# Fitting a helical minibinder to a greasy face of DpdK

How do you cover a broad, oily protein surface with side chains that fit? The site on DpdK, a phospholipase D-like domain-containing protein from Escherichia coli, mixes aromatic and aliphatic side chains from helices, strands and loops, with polar groups along its edges. A binder has to bury the first kind while keeping the second satisfied.

The target sequence: MFGQQSLSVQFSGLILYPELIWLISPWMSDFDVIDNRGGQWSFLDPSWGARMISFQELLATAVNNGCPLRIVTRKDTHSVVFIERLLMRLSPDHDMQYLYHENLHAKGLL

The starting design, a 75-residue minibinder: REEEILKALEELLDDIKKVKEERKKKKNEETEKKLEMLVFAFAVVFSMVSRYVGGELLESAKKKLEIVLEIYFDN

Every structure and outcome here comes from computation, and none from an experiment. The binder lays helix 2 across the site, flanked by helices 1 and 3. Each variant is built on, and compared with, the best so far, which we call the working design.

## 1. Ser47Asn/Arg51Leu

Ser47Asn/Arg51Leu leaves predicted binding about the same. On helix 2, Asn47 keeps serine's contact with the target's Ile21 and adds packing and a backbone hydrogen bond at Pro18. Arg51 only grazes the target's Asn65, Gly66 and Cys67, and leucine grazes just Cys67. We keep neither mutation.

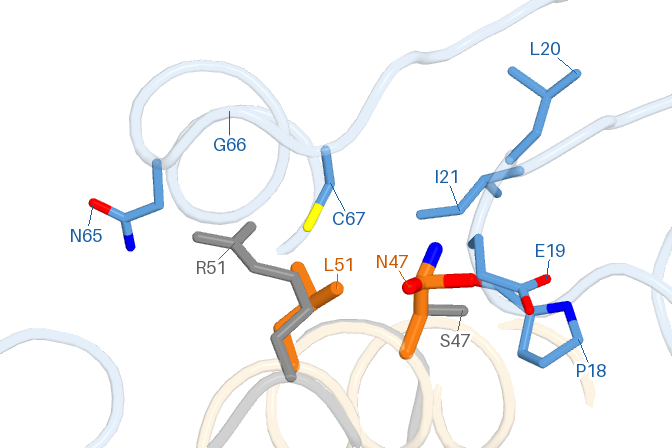
Ser47Asn/Arg51Leu near the target's Pro18, Ile21 and Cys67, with old side chains gray, new ones orange and target residues blue. The close-ups each come from a single predicted structure, whose polar contacts are dashed; the text goes by what most predictions agree on, which may be fewer bonds.

## 2. Glu36Met

Glu36Met makes little difference to predicted binding. This helix 2 side chain leaves the target's Phe11 for Trp27, apparently an even trade between aromatic partners. Glutamate stays.

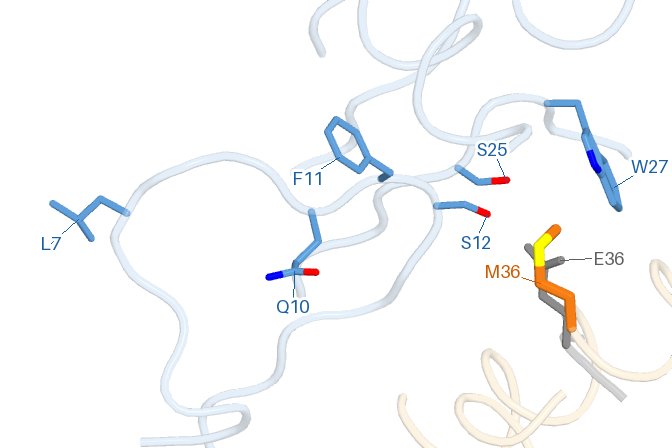
Glu36Met with the target's Phe11 and Trp27.

## 3. Arg51Leu

Arg51Leu alone is predicted to impair binding. Leucine again only brushes the target's Cys67, and it cannot offer hydrogen bonds to that loop. In hindsight, Asn47 may have offset this loss in variant 1.

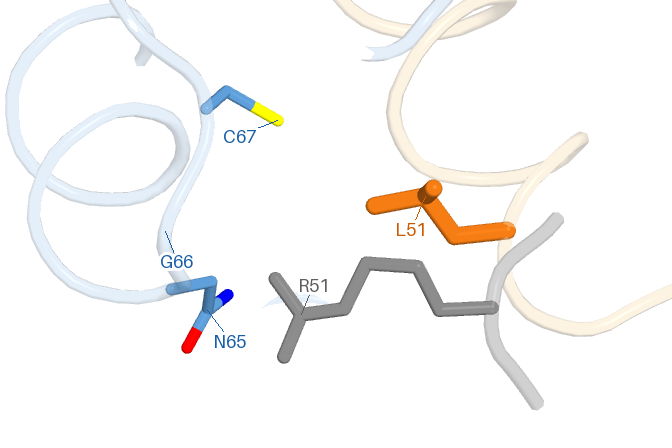
Arg51Leu beside the target's Asn65, Gly66 and Cys67.

## 4. Val44Met/Met48His

Val44Met/Met48His is predicted to impair binding severely. In the middle of helix 2, Val44 rests on the target's Ile21 and Leu58, and Met48 on its Leu44, Thr61 and Ala62. The variant has no reliable placement. Crowding from methionine or burial of polar histidine could be responsible.

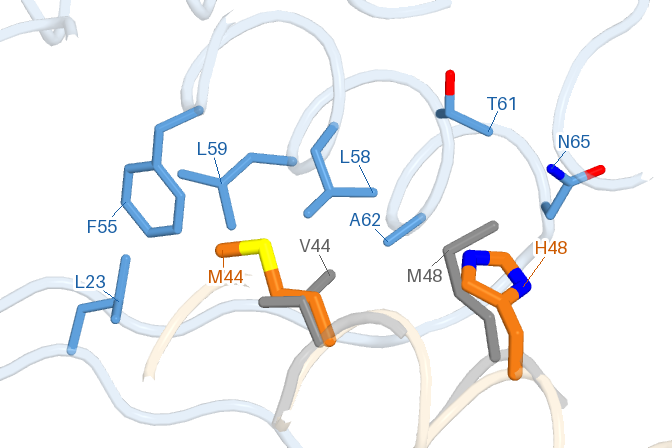
Val44Met/Met48His laid onto the earlier pose, near the target's Leu58, Thr61 and Ala62.

## 5. Ile5Asp

With Ile5Asp, we see a mutation predicted to impair binding. This helix 1 position still touches the target's Phe43, but a carboxylate is probably a poor partner for an aromatic face. The binder's Leu38 also loses the target's Val33.

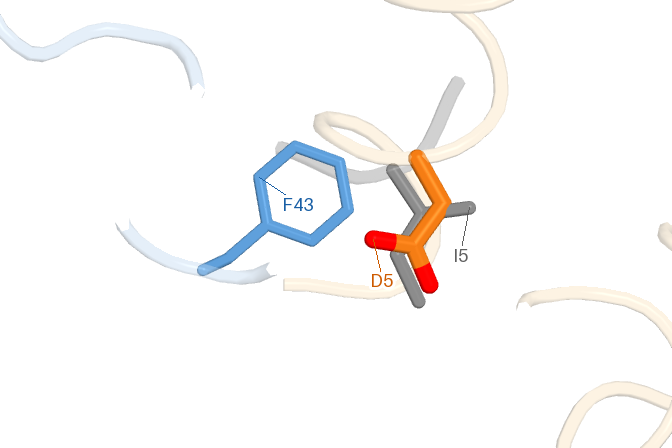
Ile5Asp against the target's Phe43.

## 6. Arg51Asp

Arg51Asp is predicted to impair binding sharply, and leaves no trustworthy pose. Arginine's faint contacts hardly explain so large an effect. Since leucine also fares worse, this edge of the site may prefer a long, positive hydrogen-bond donor.

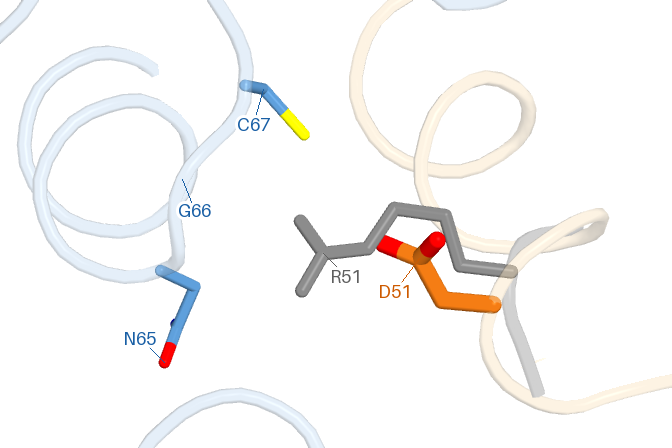
Arg51Asp laid onto the earlier pose, beside the target's Asn65, Gly66 and Cys67.

## 7. Glu36Phe/Met37Gln

Together, Glu36Phe/Met37Gln are predicted to impair binding. Phe36 gives up the target's Phe11 and finds no lasting replacement. Met37 touches the target's Phe31 and Phe55, whereas polar glutamine keeps only Phe31. Either loss of packing could matter.

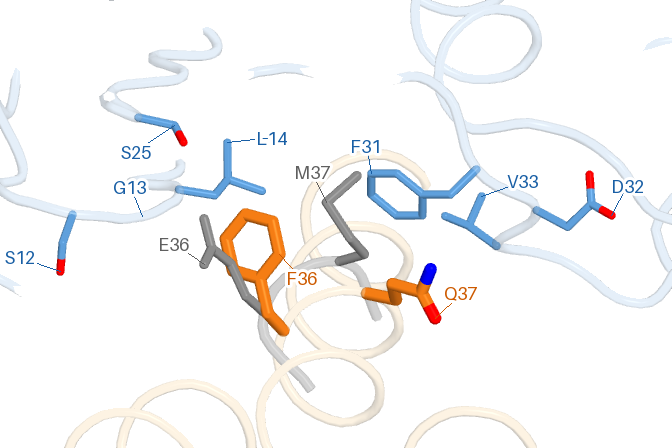
Glu36Phe/Met37Gln near the target's Ser25, Phe31 and Val33.

## 8. Met37Thr/Phe73Ala

Met37Thr/Phe73Ala is predicted to improve binding. Compact threonine keeps both of methionine's partners, the target's Phe31 and Phe55. Position 73, on helix 3, has no steady target contact before or after. The contacts don't tell us which mutation helps, and both enter the working design.

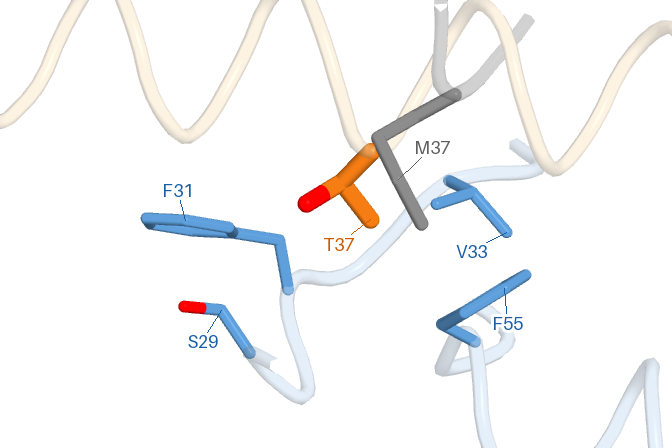
Met37Thr between the target's Phe31 and Phe55.

## 9. Glu36Met

In this new background, Glu36Met leaves predicted binding essentially unchanged. Glu36 now hydrogen-bonds to the target's Ser25 and forms a salt bridge with Lys107. Methionine exchanges these for packing on Trp27, seemingly of similar worth. We retain glutamate.

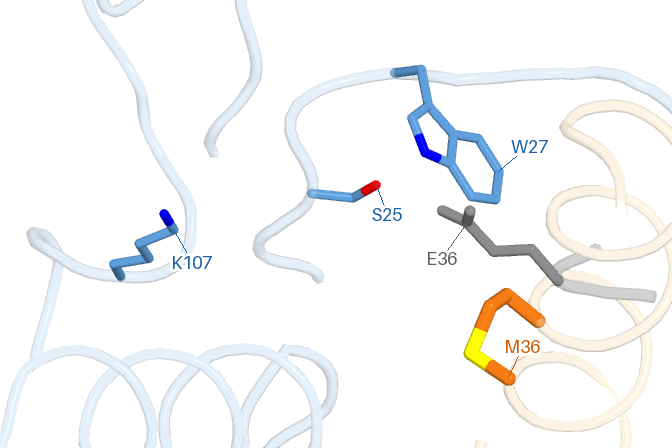
Glu36Met among the target's Ser25, Trp27 and Lys107.

## 10. Arg23Val

Arg23Val is predicted to improve binding. Neither side chain at this helix 1 position makes steady contact with the target. Elsewhere, the binder's Glu29 gains a hydrogen bond to the target's Trp27, and its Lys33 bonds to the target's Ser25 and Trp27 backbone. The effect looks indirect, perhaps a resettling of the helices. Val23 joins the working design.

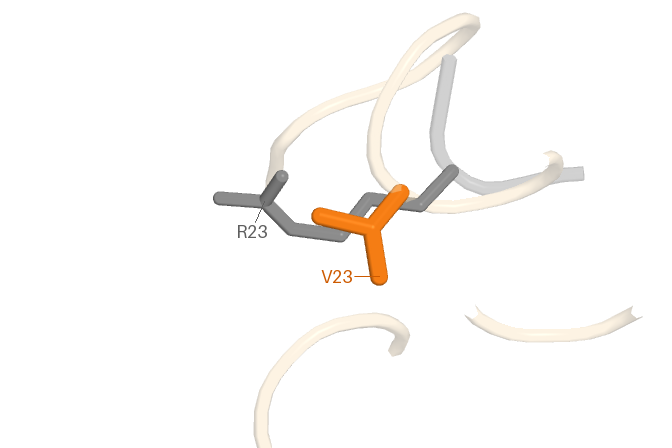
Arg23Val, with no target residue close enough to draw.

## 11. Thr37Gly/Met48Leu

Thr37Gly/Met48Leu is predicted to impair binding greatly. Glycine loses threonine's packing on the target's Phe31 and Phe55, and it tends to destabilize helices. Leu48 keeps the target's Leu44 but swaps Thr61 and Ala62 for Asn65, and the whole binder shifts.

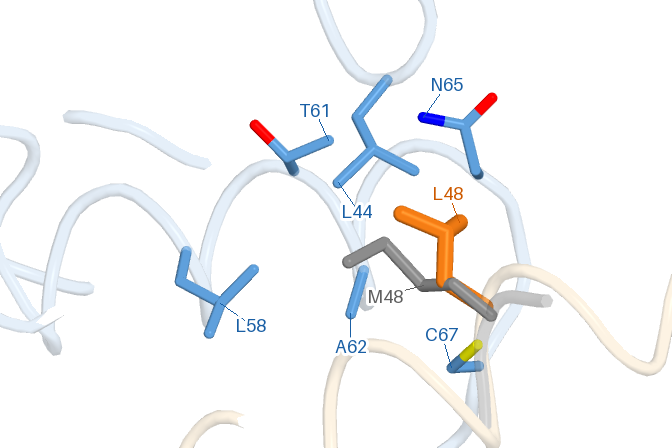
Met48Leu near the target's Leu44, Thr61, Ala62 and Asn65.

## 12. Ala41Tyr/Arg51Ser

For Ala41Tyr/Arg51Ser, the verdict is that the pair is predicted to impair binding heavily, with no dependable pose. Ala41, on helix 2, sits against the target's Val33 and Phe55, where tyrosine may not fit. Serine also removes Arg51, which by now hydrogen-bonds to the target's Gly66 backbone and leans on Cys67.

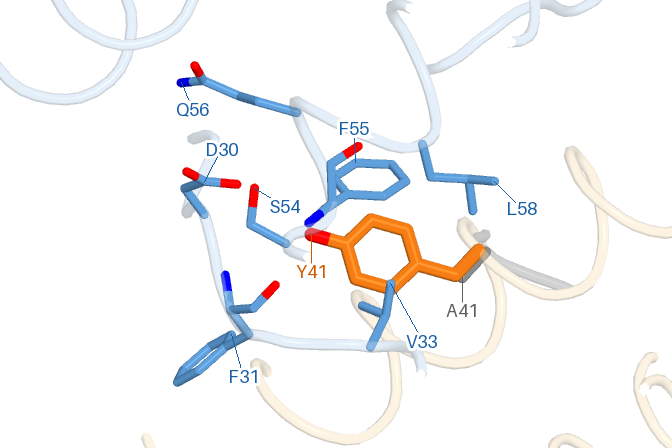
Ala41Tyr laid onto the earlier pose, by the target's Val33 and Phe55.

## 13. Ala41Leu

Ala41Leu is predicted to impair binding drastically, again without a credible placement. Leucine's chemistry suits the target's Val33 and Phe55, so size is the likely problem. That would fit tyrosine too.

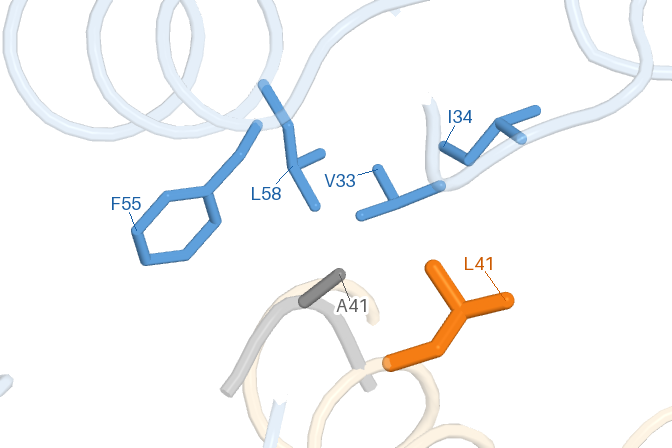
Ala41Leu with the target's Val33, Phe55 and Leu58.

## 14. Val45Leu

Val45Leu is predicted to impair binding. On helix 2, valine nestles among the target's Trp41, Leu44 and Leu58. Leucine keeps Trp41 and reaches Ile34, but loses both leucines. The binder moves, and its Ala8 and Glu11 part from the target's Phe43 and Gln40, respectively. One extra carbon seems to disturb the fit.

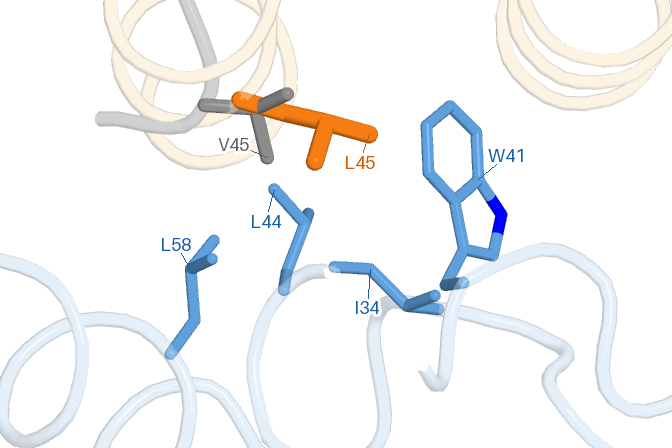
Val45Leu among the target's Ile34, Trp41, Leu44 and Leu58.

## 15. Glu4Lys/Met48Leu

Predicted binding holds about level with Glu4Lys/Met48Leu. Position 4, on helix 1, only skims the target's Phe43 with either charge. Leu48 keeps the target's Leu44 and Ala62, though not Thr61. Leucine thus appears tolerable, which points toward Gly37 as the main trouble in variant 11. We carry neither mutation forward.

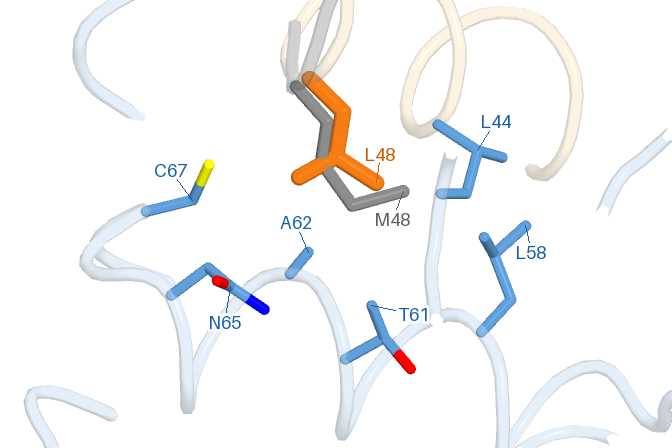
Met48Leu by the target's Leu44, Thr61 and Ala62.

## 16. Phe40Met/Leu65Phe

Phe40Met/Leu65Phe is predicted to improve binding. On helix 2, Met40 keeps the target's Leu23 and Phe55 while trading Gly108 and Leu109 for Phe11. On helix 3, Leu65 scarcely reaches the target's Ile15, but phenylalanine covers Phe11, Leu14 and Ile15. The binder's Val39 and Ala43 also close on Phe11.

Fuller burial of this helix plausibly outweighs the hydrogen bonds lost at the target's Ser25 and Trp27. We cannot divide the credit, and both mutations enter the working design.

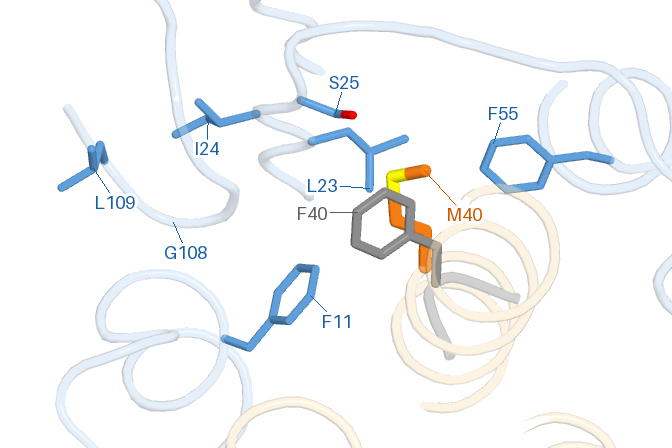
Phe40Met among the target's Phe11, Leu23, Phe55 and Leu109.

## 17. Met40Gln/Ser47Met

Met40Gln/Ser47Met is predicted to impair binding. Glutamine keeps the target's Phe55 but loses Phe11 and Leu23. Met47 packs against the target's Pro18 and Ile21, yet forfeits the hydrogen bond serine now makes to the Pro18 backbone. Either could be a mismatch, one too polar and the other not polar enough.

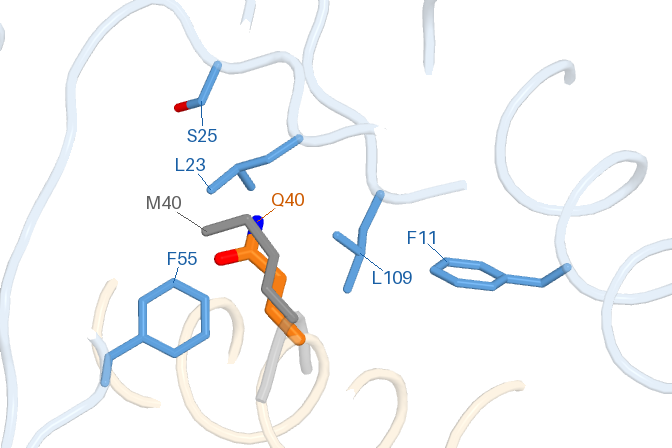
Met40Gln near the target's Phe11, Leu23 and Phe55.

## 18. Tyr72Ala

Tyr72Ala has little effect on predicted binding. Alanine loses the contact that this helix 3 tyrosine makes with the target's Leu7, which suggests that the contact contributes little. Tyrosine stays.

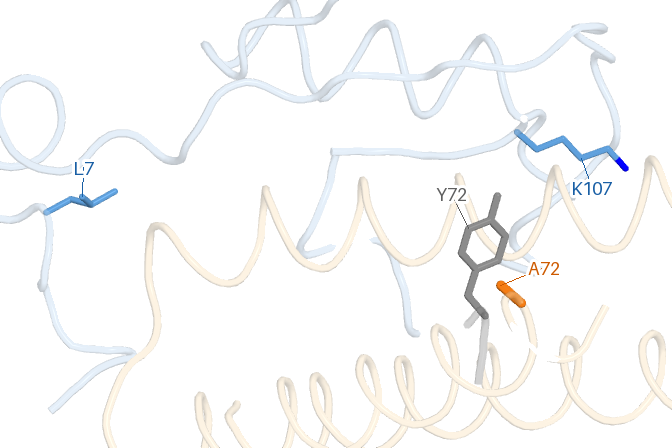
Tyr72Ala near the target's Leu7 and Lys107.

## 19. Glu36Met/Lys62Arg

Glu36Met/Lys62Arg leaves predicted binding roughly where it is. Met36 replaces a hydrogen bond to the target's Ser25 with packing on Leu7 and Trp27. On helix 3, Arg62 keeps lysine's contact with the target's Ile15 and adds a bond to its backbone. With no clear net gain, neither is kept.

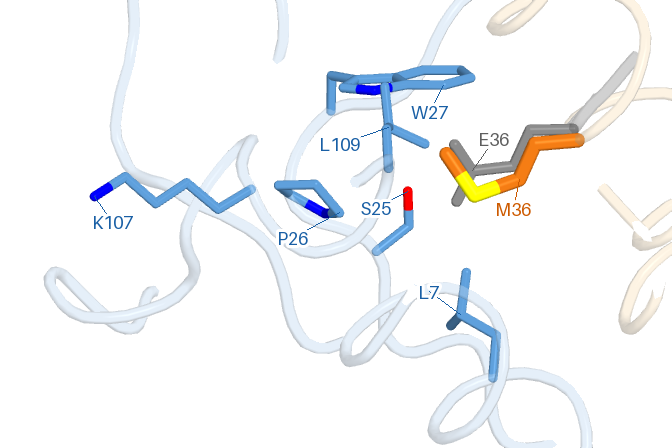
Glu36Met near the target's Leu7, Ser25 and Trp27.

## What the predictions favor

The best design overall is variant 16, which carries Arg23Val/Met37Thr/Phe40Met/Leu65Phe/Phe73Ala. Its predicted binding is far better than that of the starting design, and its interface is modelled with confidence.

The final sequence: REEEILKALEELLDDIKKVKEEVKKKKNEETEKKLETLVMAFAVVFSMVSRYVGGELLESAKKKFEIVLEIYADN

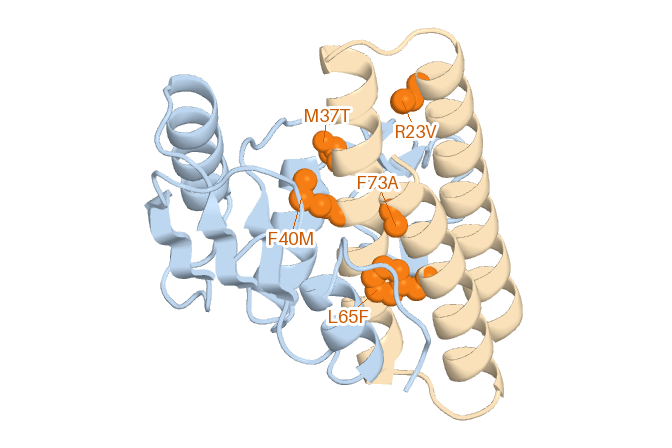
The final complex, with the target pale blue, the binder pale orange and the side chains changed from the start as orange spheres.

The predictions favor a closely fitted, nonpolar center on helix 2: alanine at binder position 41, valines at 44 and 45, and methionine or perhaps leucine at 48. These meet the target's Val33, Phe55, Leu58 and Leu44. Thr37 supplies compact packing on the target's Phe31 and Phe55, while Met40 and Phe65 together cover its Phe11 region. On helix 1, hydrophobic Ile5 suits the target's Phe43.

At the edge, the predictions favor arginine at binder position 51 and appear to like a small hydrogen-bond donor at 47, both facing the target's backbone. Position 36 accepts glutamate or methionine, and Tyr72 is dispensable.

Avoid added bulk at binder positions 41 and 45, aspartate at 5 or 51, and leucine alone at 51. Glycine at 37, glutamine at 37 or 40, methionine at 44 and histidine at 48 also look unfavorable, although each is seen only alongside another mutation.